Target, a RecA-like DNA recombinase from Caudoviricetes: MSFNRAISVLVHGPAKAGKSTFGASSPKPMLLIDIEGGSRFLDIKPVRWDPTRHAPPEADGSWDTAIVTVRNYDDALKAYEWLKAGKHPFESVVIDSISELQQRLVDQVTNRDQAKLQDWGDILRKFMGFLRDMRDLTEHPTKPVQSVVLIAMSVDDQAGKKQPFAQGQSKVMLPYLFDILGAMHVDLWTNDAGEQQKIHRMLIGPNNIYATGERVGGRVGSYVDNPTVPGLLDMIFGPVSTPEAASEG

Starting design, a 64-residue minibinder: SSRHHNISETTRQKLRIIYAEVEPFVKEEHPDISREELADAVRFMAGIFGFSSDDTEQVLEEIS

Here is the predicted structure of the unmutated complex.
């Protein structure tokens, strides 16, 4: 379907598993739609952007990441309107997290009351439509992005296998929308000097712990340690950069 | 509705609506989607909105 060098990724896992750091590796300039509020410690050169009041910041070299702090669902919608119009400098989009974003939509539709059945269908259609619209930015006709990364919270299922939010995804392919469903966690190992080192692993292949999957023909393997979005793009499409980037094999 | 069934009627109806909305949404791109793949899409959406795995599986079984 898509001819672009681009991917859409849904990533889940426990807190501090490296999901936000993975998102922050996305091609620059990056748009971060931040609902969780944890962006201050990411390795980025931020600028704040309020899409309800201003056009996107111009890419002038002083920043590499525009941060939209989502207080209301409309903040995310307005950012999307700029992206849909193609009037922006971004090469990538990250949402951190869609778990929190759905709550903002519920709050907006229900005026912070509990959702009634008559509102429920509308909430579902708006949210699912938004997720598809975000994925489709990789195929935008005039300004496609190289990556869309959606971050979600993991929950345990009753068989002990972790899911984004539900049991049963473990034995089947990715949720129908995304190129990669990845699960991040931390491994610890001890080097020869007795020092513990963290490895942030993204599981992608079938496993008994996390719901995972991919539709990129196995090009990313069963897992990637210390993953980055450019690294995944290189694995899927082949590298586009320097000769020194070549592995030993 | 009684708590004997471990699921409130409101929760049951919300999950049935999730199924009813997810099915045409995914079939737009994947008209040949298997029943198990559709169930996984439903589980995904139910999980995002905070429904328990037990309640979701009960509703999926009832629909099947």

The site is a largely hydrophobic helical surface running from the target's Leu117 and Trp120 through Leu124, Phe127 and Met128 to a loop bearing Tyr176, with Arg125, Arg132 and Arg135 alongside. The binder meets it mainly with its first two helices. Residues numbered above 64 belong to the target, and lower numbers are the binder's unless marked otherwise. Every structure, gain, loss and tie here is estimated by computation, not measured.

Q: What do K14M, G47A and Q58E do to the starting design?

A: The predicted effect is neutral. Met14 keeps lysine's packing and backbone hydrogen bond with Trp120 but loses Leu117. Ala47 reaches Val155, position 58 stays off the interface, and other binder residues pick up Met173. The added contacts bring no net benefit, so the starting design remains the current lead.

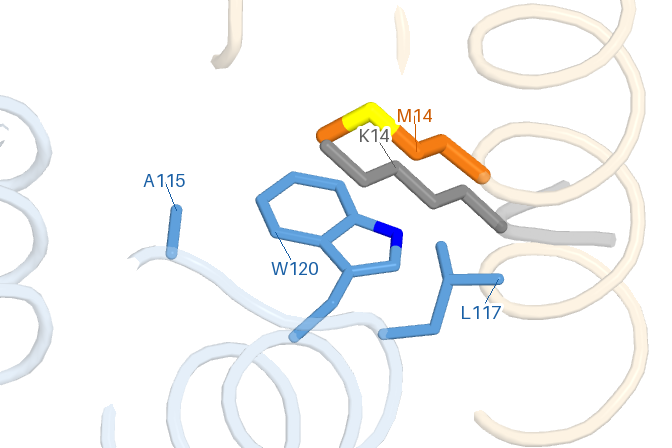
K14M near the target's Leu117 and Trp120, with the old side chain gray, the new one orange and target residues blue. Dashes in these pictures mark polar contacts in a single prediction; the discussion ignores those that don't recur across predictions.

Q: How does a mutant with Q13E and D40S compare?

A: Little change is predicted. Glu13 lies against Leu117 just as glutamine does. Ser40 gives up aspartate's contacts with Gln169 and Val172 and only grazes Met173, which suggests those contacts are dispensable. Neither edit is kept.

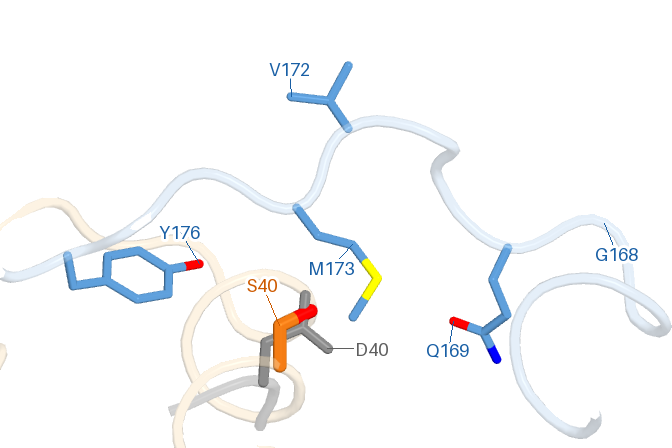
D40S with the target's Gln169, Val172 and Met173.

Q: What happens when D40S comes with T10L and F44L?

A: The predicted effect is positive. In helix 1, the binder's Leu10 packs against Leu117, which the smaller, polar threonine hardly reaches. In helix 2, Leu44 retains contact with the target's Leu10 while letting go of Pro175, and Ser40 again makes only glancing contacts. Better hydrophobic fit is a plausible cause, though no edit is tested alone. This mutant becomes the current lead.

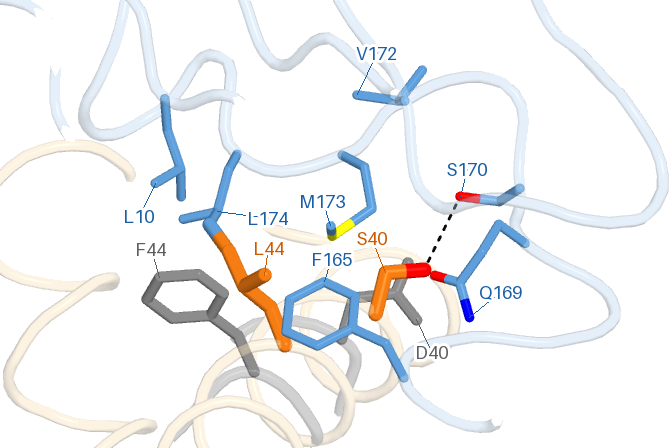
F44L and D40S among the target's Leu10, Gln169, Val172 and Met173.

Q: What comes of adding I18M and D54L?

A: Together they have a positive predicted effect. Met18 covers Trp120 and Leu124, as isoleucine does, and its flexible chain may fit them more closely. In helix 3, Leu54 rests against Asp157, where aspartate makes no steady contact and might be repelled by the like charge. Both edits carry forward into the current lead.

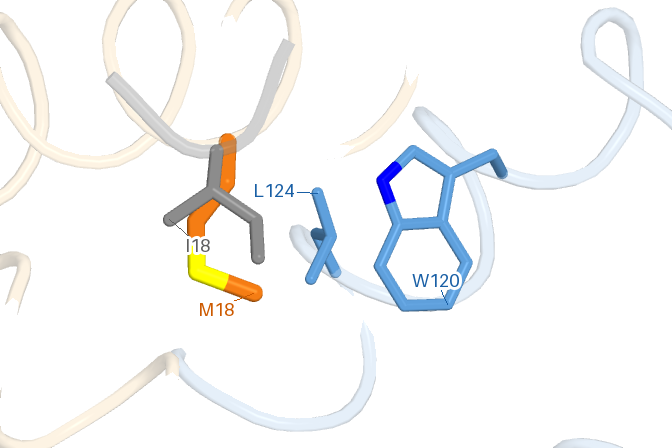
I18M beside the target's Trp120 and Leu124.

Q: How does the current lead respond to V22F and R43E?

A: The predicted effect is strongly negative. Phe22 reaches Met128 and Tyr176, where valine only brushes Met128, and Glu43 forms a salt bridge with Lys171. However, Met45 loses Met128, and Leu44 trades the target's Leu10 for the target's His12. The bulky ring may displace neighboring packing. Both edits are dropped.

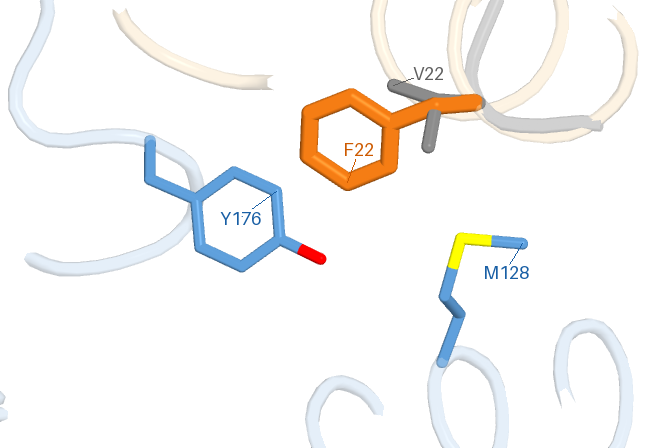
V22F with the target's Met128 and Tyr176.

Q: What about E29Q, I48V and E57F?

A: This mutant has a large negative predicted effect. Uncharged Gln29 loses the salt bridges to Arg132 and Arg135. The shorter Val48 keeps Ile98 and gains a backbone hydrogen bond with Ser99, but no longer reaches Phe127. Phe57's packing against Gln167 apparently cannot offset these losses, and the current lead stands.

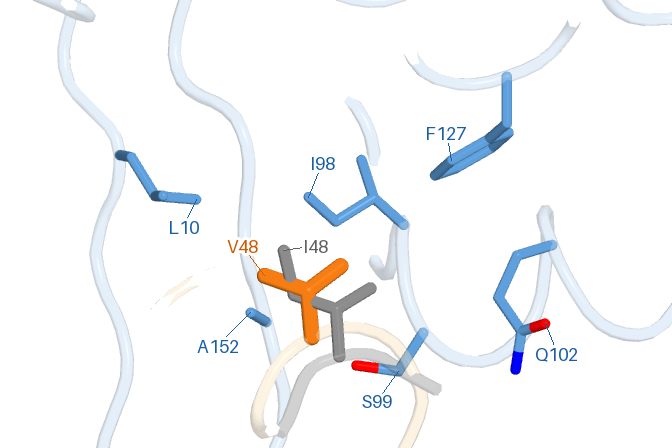
I48V near the target's Ile98, Ser99 and Phe127.

Q: Where do E29D, E37Q and L44A leave the design?

A: Far behind the current lead, with a negative predicted effect. Asp29 preserves both salt bridges, while Gln37 loosens the contact with Val172. Ala44 is too short to reach the target's Leu10 and Leu181, which both meet leucine in the current lead. That vacated hydrophobic space is a likely contributor.

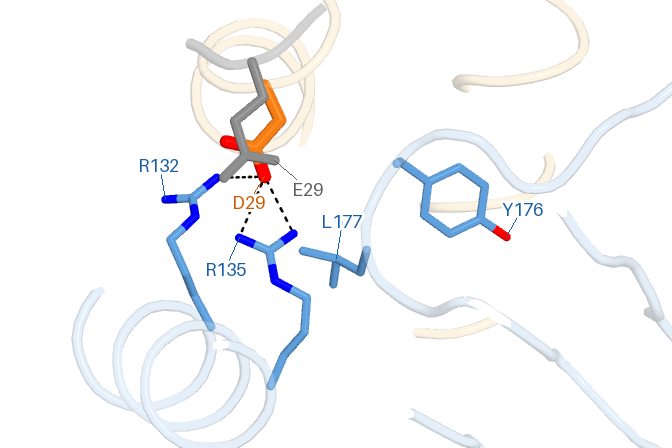
E29D facing the target's Arg132 and Arg135.

Q: What follows from E21L, E28D and D55N?

A: The predicted effect is negative. Leu21 still lies against Gly121, Leu124 and Arg125, but cannot form glutamate's salt bridge with Arg125. Asp28 stays paired with Arg132, and position 55 remains off the interface. The missing charge pair is the most visible suspect, and the mutant is set aside.

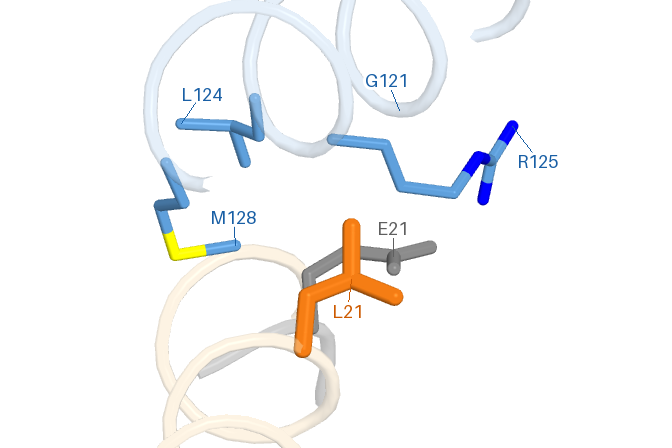
E21L alongside the target's Gly121, Leu124 and Arg125.

Q: How do E21D, L54F and D55R fare?

A: Their predicted effect is sharply negative. No reliable bound arrangement emerges, so the new contacts are unknown. Aspartate may be too short to both pack on Leu124 and pair with Arg125 as Glu21 does, but the two helix 3 edits could also be responsible. The current lead is unchanged.

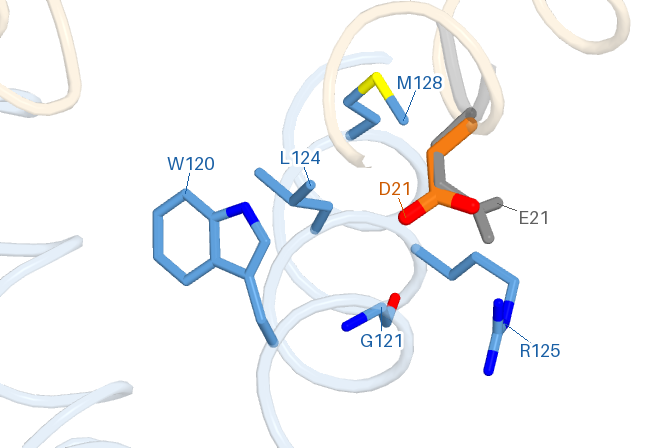
E21D, laid onto the earlier design's pose, near the target's Leu124 and Arg125.

Q: What is the result of E29D, E37R and I48M?

A: A strongly negative effect is predicted, and none is kept. Asp29 holds both arginines, and Arg37 adds Met173 to the Val172 contact. Met48 retains Ile98 and makes a backbone hydrogen bond with Gln102 but loses Phe127. That loss, also seen with Val48, may matter, although the contacts do not clearly explain so large a drop.

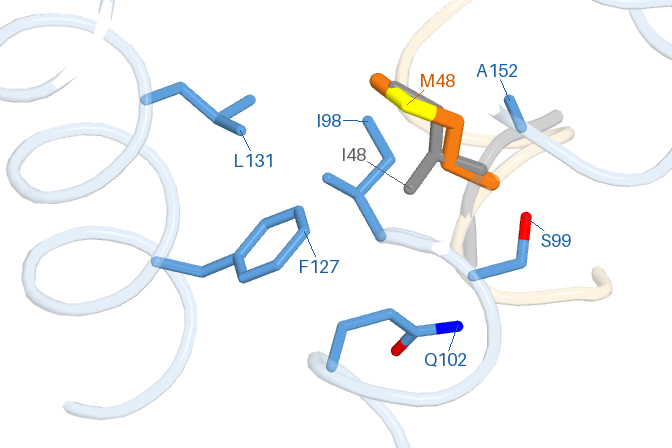
I48M with the target's Ile98, Gln102 and Phe127.

Q: What do F25R, L44R and F49L bring?

A: The predicted effect is heavily negative, with no dependable placement of the binder. In the current lead, which stays, Phe25 spans Met128, Arg132, Tyr176 and Leu177, while Phe49 meets Gln102, Trp120, Ile123, Leu124 and Phe127. Removing both rings and putting positive charges into two hydrophobic positions probably disrupts the core of the interface.

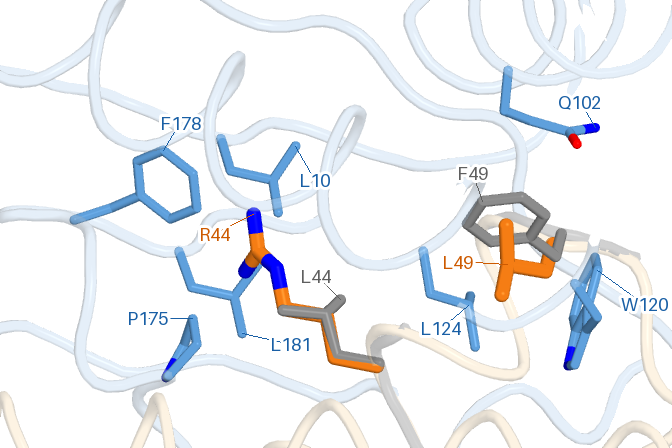
F49L and L44R, laid onto the earlier design's pose, near the target's Leu10, Trp120, Leu124 and Leu181.

Q: And H30Y, I48M and L54F?

A: Here the predicted effect is negative. Tyr30 keeps histidine's contact with Tyr176, adding Leu174 and a hydrogen bond to Arg215. Met48 holds Ile98 and reaches the target's Leu10 and Leu131, but again misses Phe127, while Phe54 only skims Asp157. The new contacts seem not to replace the old, and the edits are discarded.

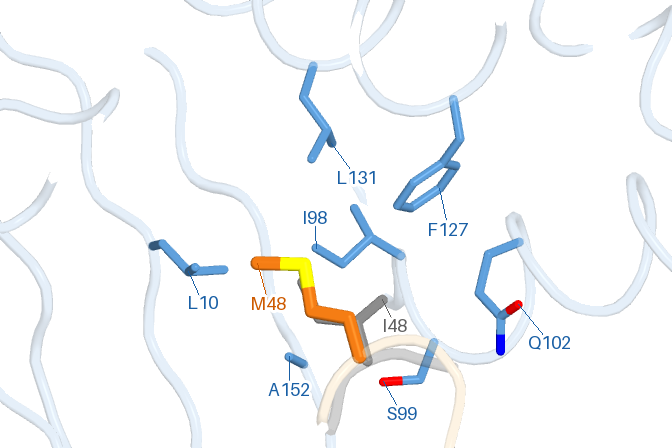
I48M among the target's Leu10, Ile98, Phe127 and Leu131.

Q: How does pairing I17F with E21L turn out?

A: It has a large negative predicted effect. Phe17 meets the same partners as isoleucine, Leu117 and Trp120, but the binder's Leu10 loses Leu117, perhaps crowded out by the ring. Leu21 once more lacks the Arg125 salt bridge. The current lead keeps its place.

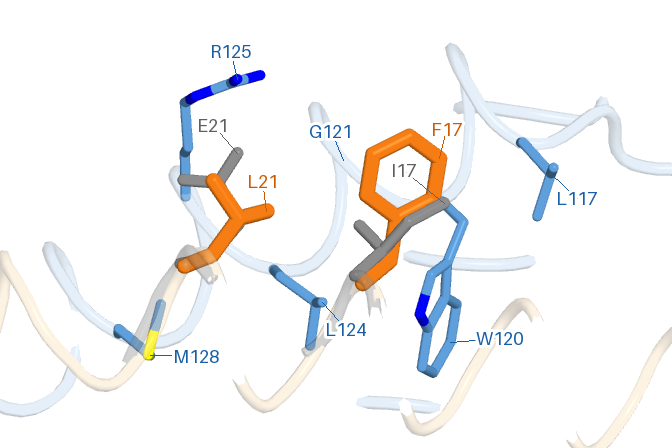
E21L and I17F with the target's Leu117, Trp120, Leu124 and Arg125.

Q: What happens with F25Q and F49W?

A: The predicted effect is strongly negative. Polar Gln25 retains only Met128, giving up Tyr176, Leu177 and both the packing and backbone hydrogen bond with Arg132. Trp49 keeps all of phenylalanine's partners and adds Val106. The contacts point toward position 25, though tryptophan's bulk cannot be excluded. Neither edit carries forward.

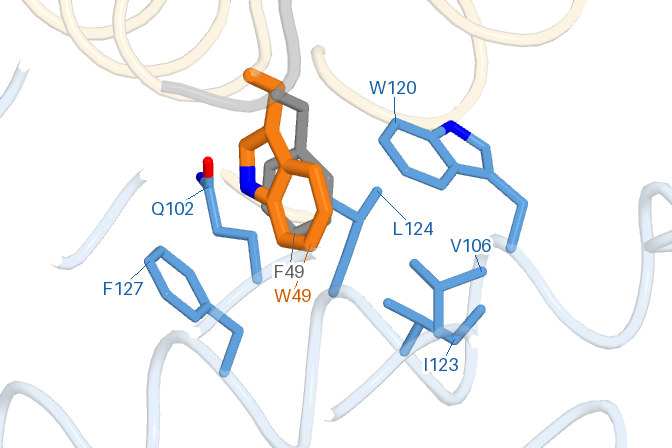
F49W surrounded by the target's Val106, Trp120, Leu124 and Phe127.

Q: How do V26E and E37M compare with the current lead?

A: They come out about level, a neutral predicted effect. Glu26 largely loses valine's contact with Tyr176, but Met37 moves from Val172 to Leu174 and Tyr176, and Ile33 also reaches that tyrosine. One hydrophobic contact may be standing in for another. The current lead is retained.

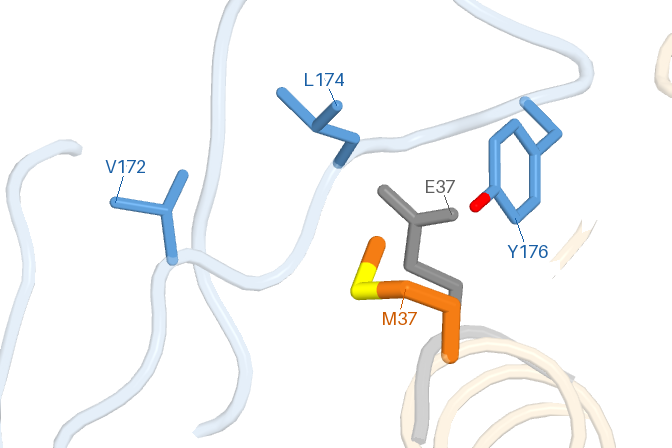
E37M near the target's Val172, Leu174 and Tyr176.

Q: What do V22I and L54A do?

A: No appreciable change is predicted, and neither is adopted. Ile22 packs against Met128 more fully than valine, without the displaced neighbors seen in the Phe22 mutant. Ala54 loses Asp157. Either that contact matters little or the two edits offset each other.

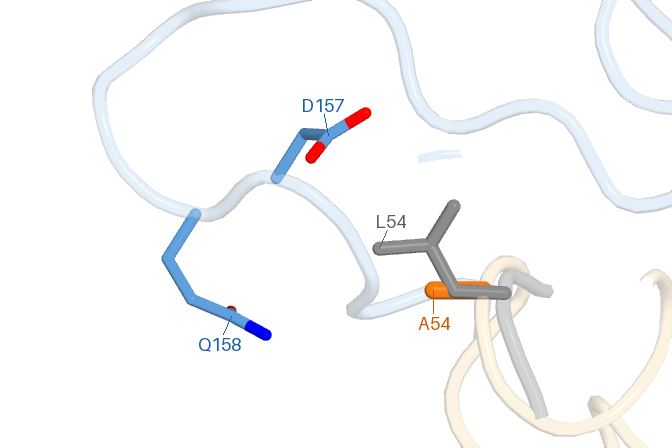
L54A beside the target's Asp157 and Gln158.

Q: What is the outcome for E21G, L44Q and S53D?

A: The predicted effect is severely negative, and the binder's position is too uncertain to read contacts. Glycine removes the side chain that pairs with Arg125 and may weaken helix 1. Gln44 puts a polar group in a hydrophobic spot, and Asp53 adds negative charge near Asp157. Any could contribute, and all are dropped.

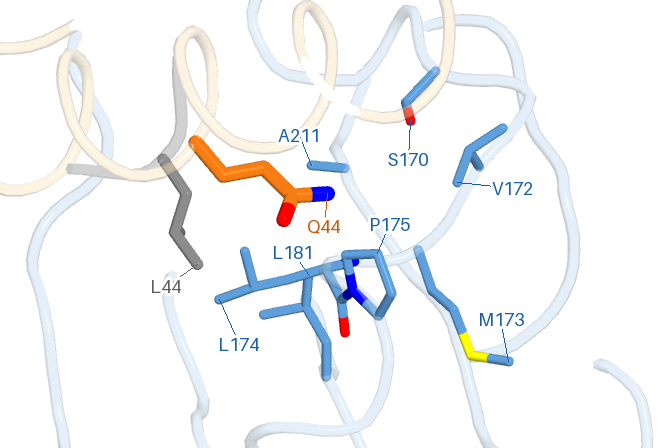
L44Q with the target's Leu174, Pro175 and Leu181.

Q: How does the mutant with I17L, F25V and S40A perform?

A: Its predicted effect is negative. Leu17 keeps Trp120 but exchanges Leu117 for Gly121, and Ala40 just grazes Met173. Val25 holds Met128 and Arg132 but loses Tyr176, Leu177 and the backbone hydrogen bond, suggesting that this position needs reach as well as hydrophobicity. The current lead stays.

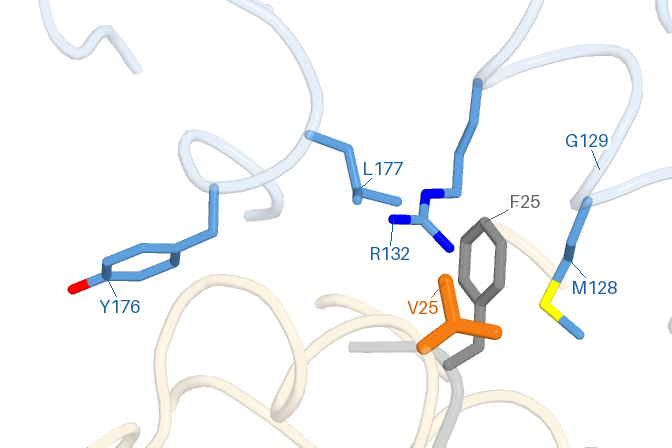
F25V near the target's Met128, Arg132, Tyr176 and Leu177.

The best design overall carries T10L, I18M, D40S, F44L and D54L. Relative to the start, the predicted effect is strongly positive, and its interface is modelled with confidence.

Final design: SSRHHNISELTRQKLRIMYAEVEPFVKEEHPDISREELASAVRLMAGIFGFSSLDTEQVLEEIS

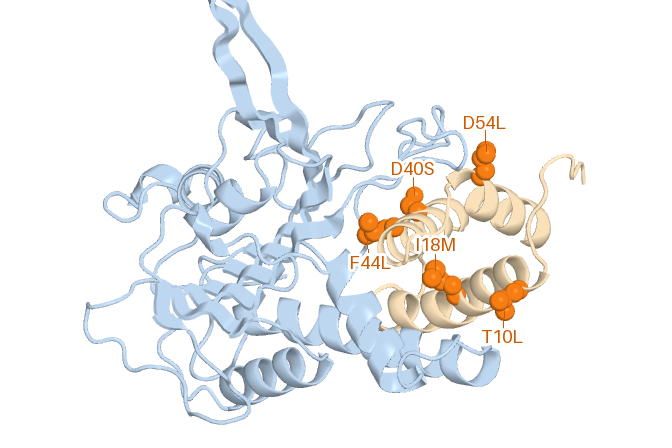
The final complex, with the target pale blue, the binder pale orange and side chains that differ from the start as orange spheres.

Because edits always come in groups, preferences at single positions are inferences. The predictions favor a hydrophobic core with Phe25 spanning Met128 to Tyr176, Phe49 against Trp120, Leu124 and Phe127, and Ile48 bridging Ile98 and Phe127. Medium-sized nonpolar side chains complete it: leucine at 44 against the target's Leu10 and Leu181, and the binder's Leu10, Ile17 and Met18 along Leu117, Trp120 and Leu124.

Beside this core, the predictions favor acidic partners for the target's arginines, with Glu21 at Arg125, Glu28 at Arg132, and Glu29 at Arg132 and Arg135. Positions 13, 14, 26 and 40 appear more forgiving, and position 54 accepts leucine or alanine in the combinations tried.

They disfavor shortening or neutralizing Glu21, replacing the ring at 25, losing Phe127 contact at 48, placing tiny or polar residues at 44, and introducing bulky rings at 17 or 22. Extra contacts are not expected to help when they come at the cost of this core packing or the salt bridges.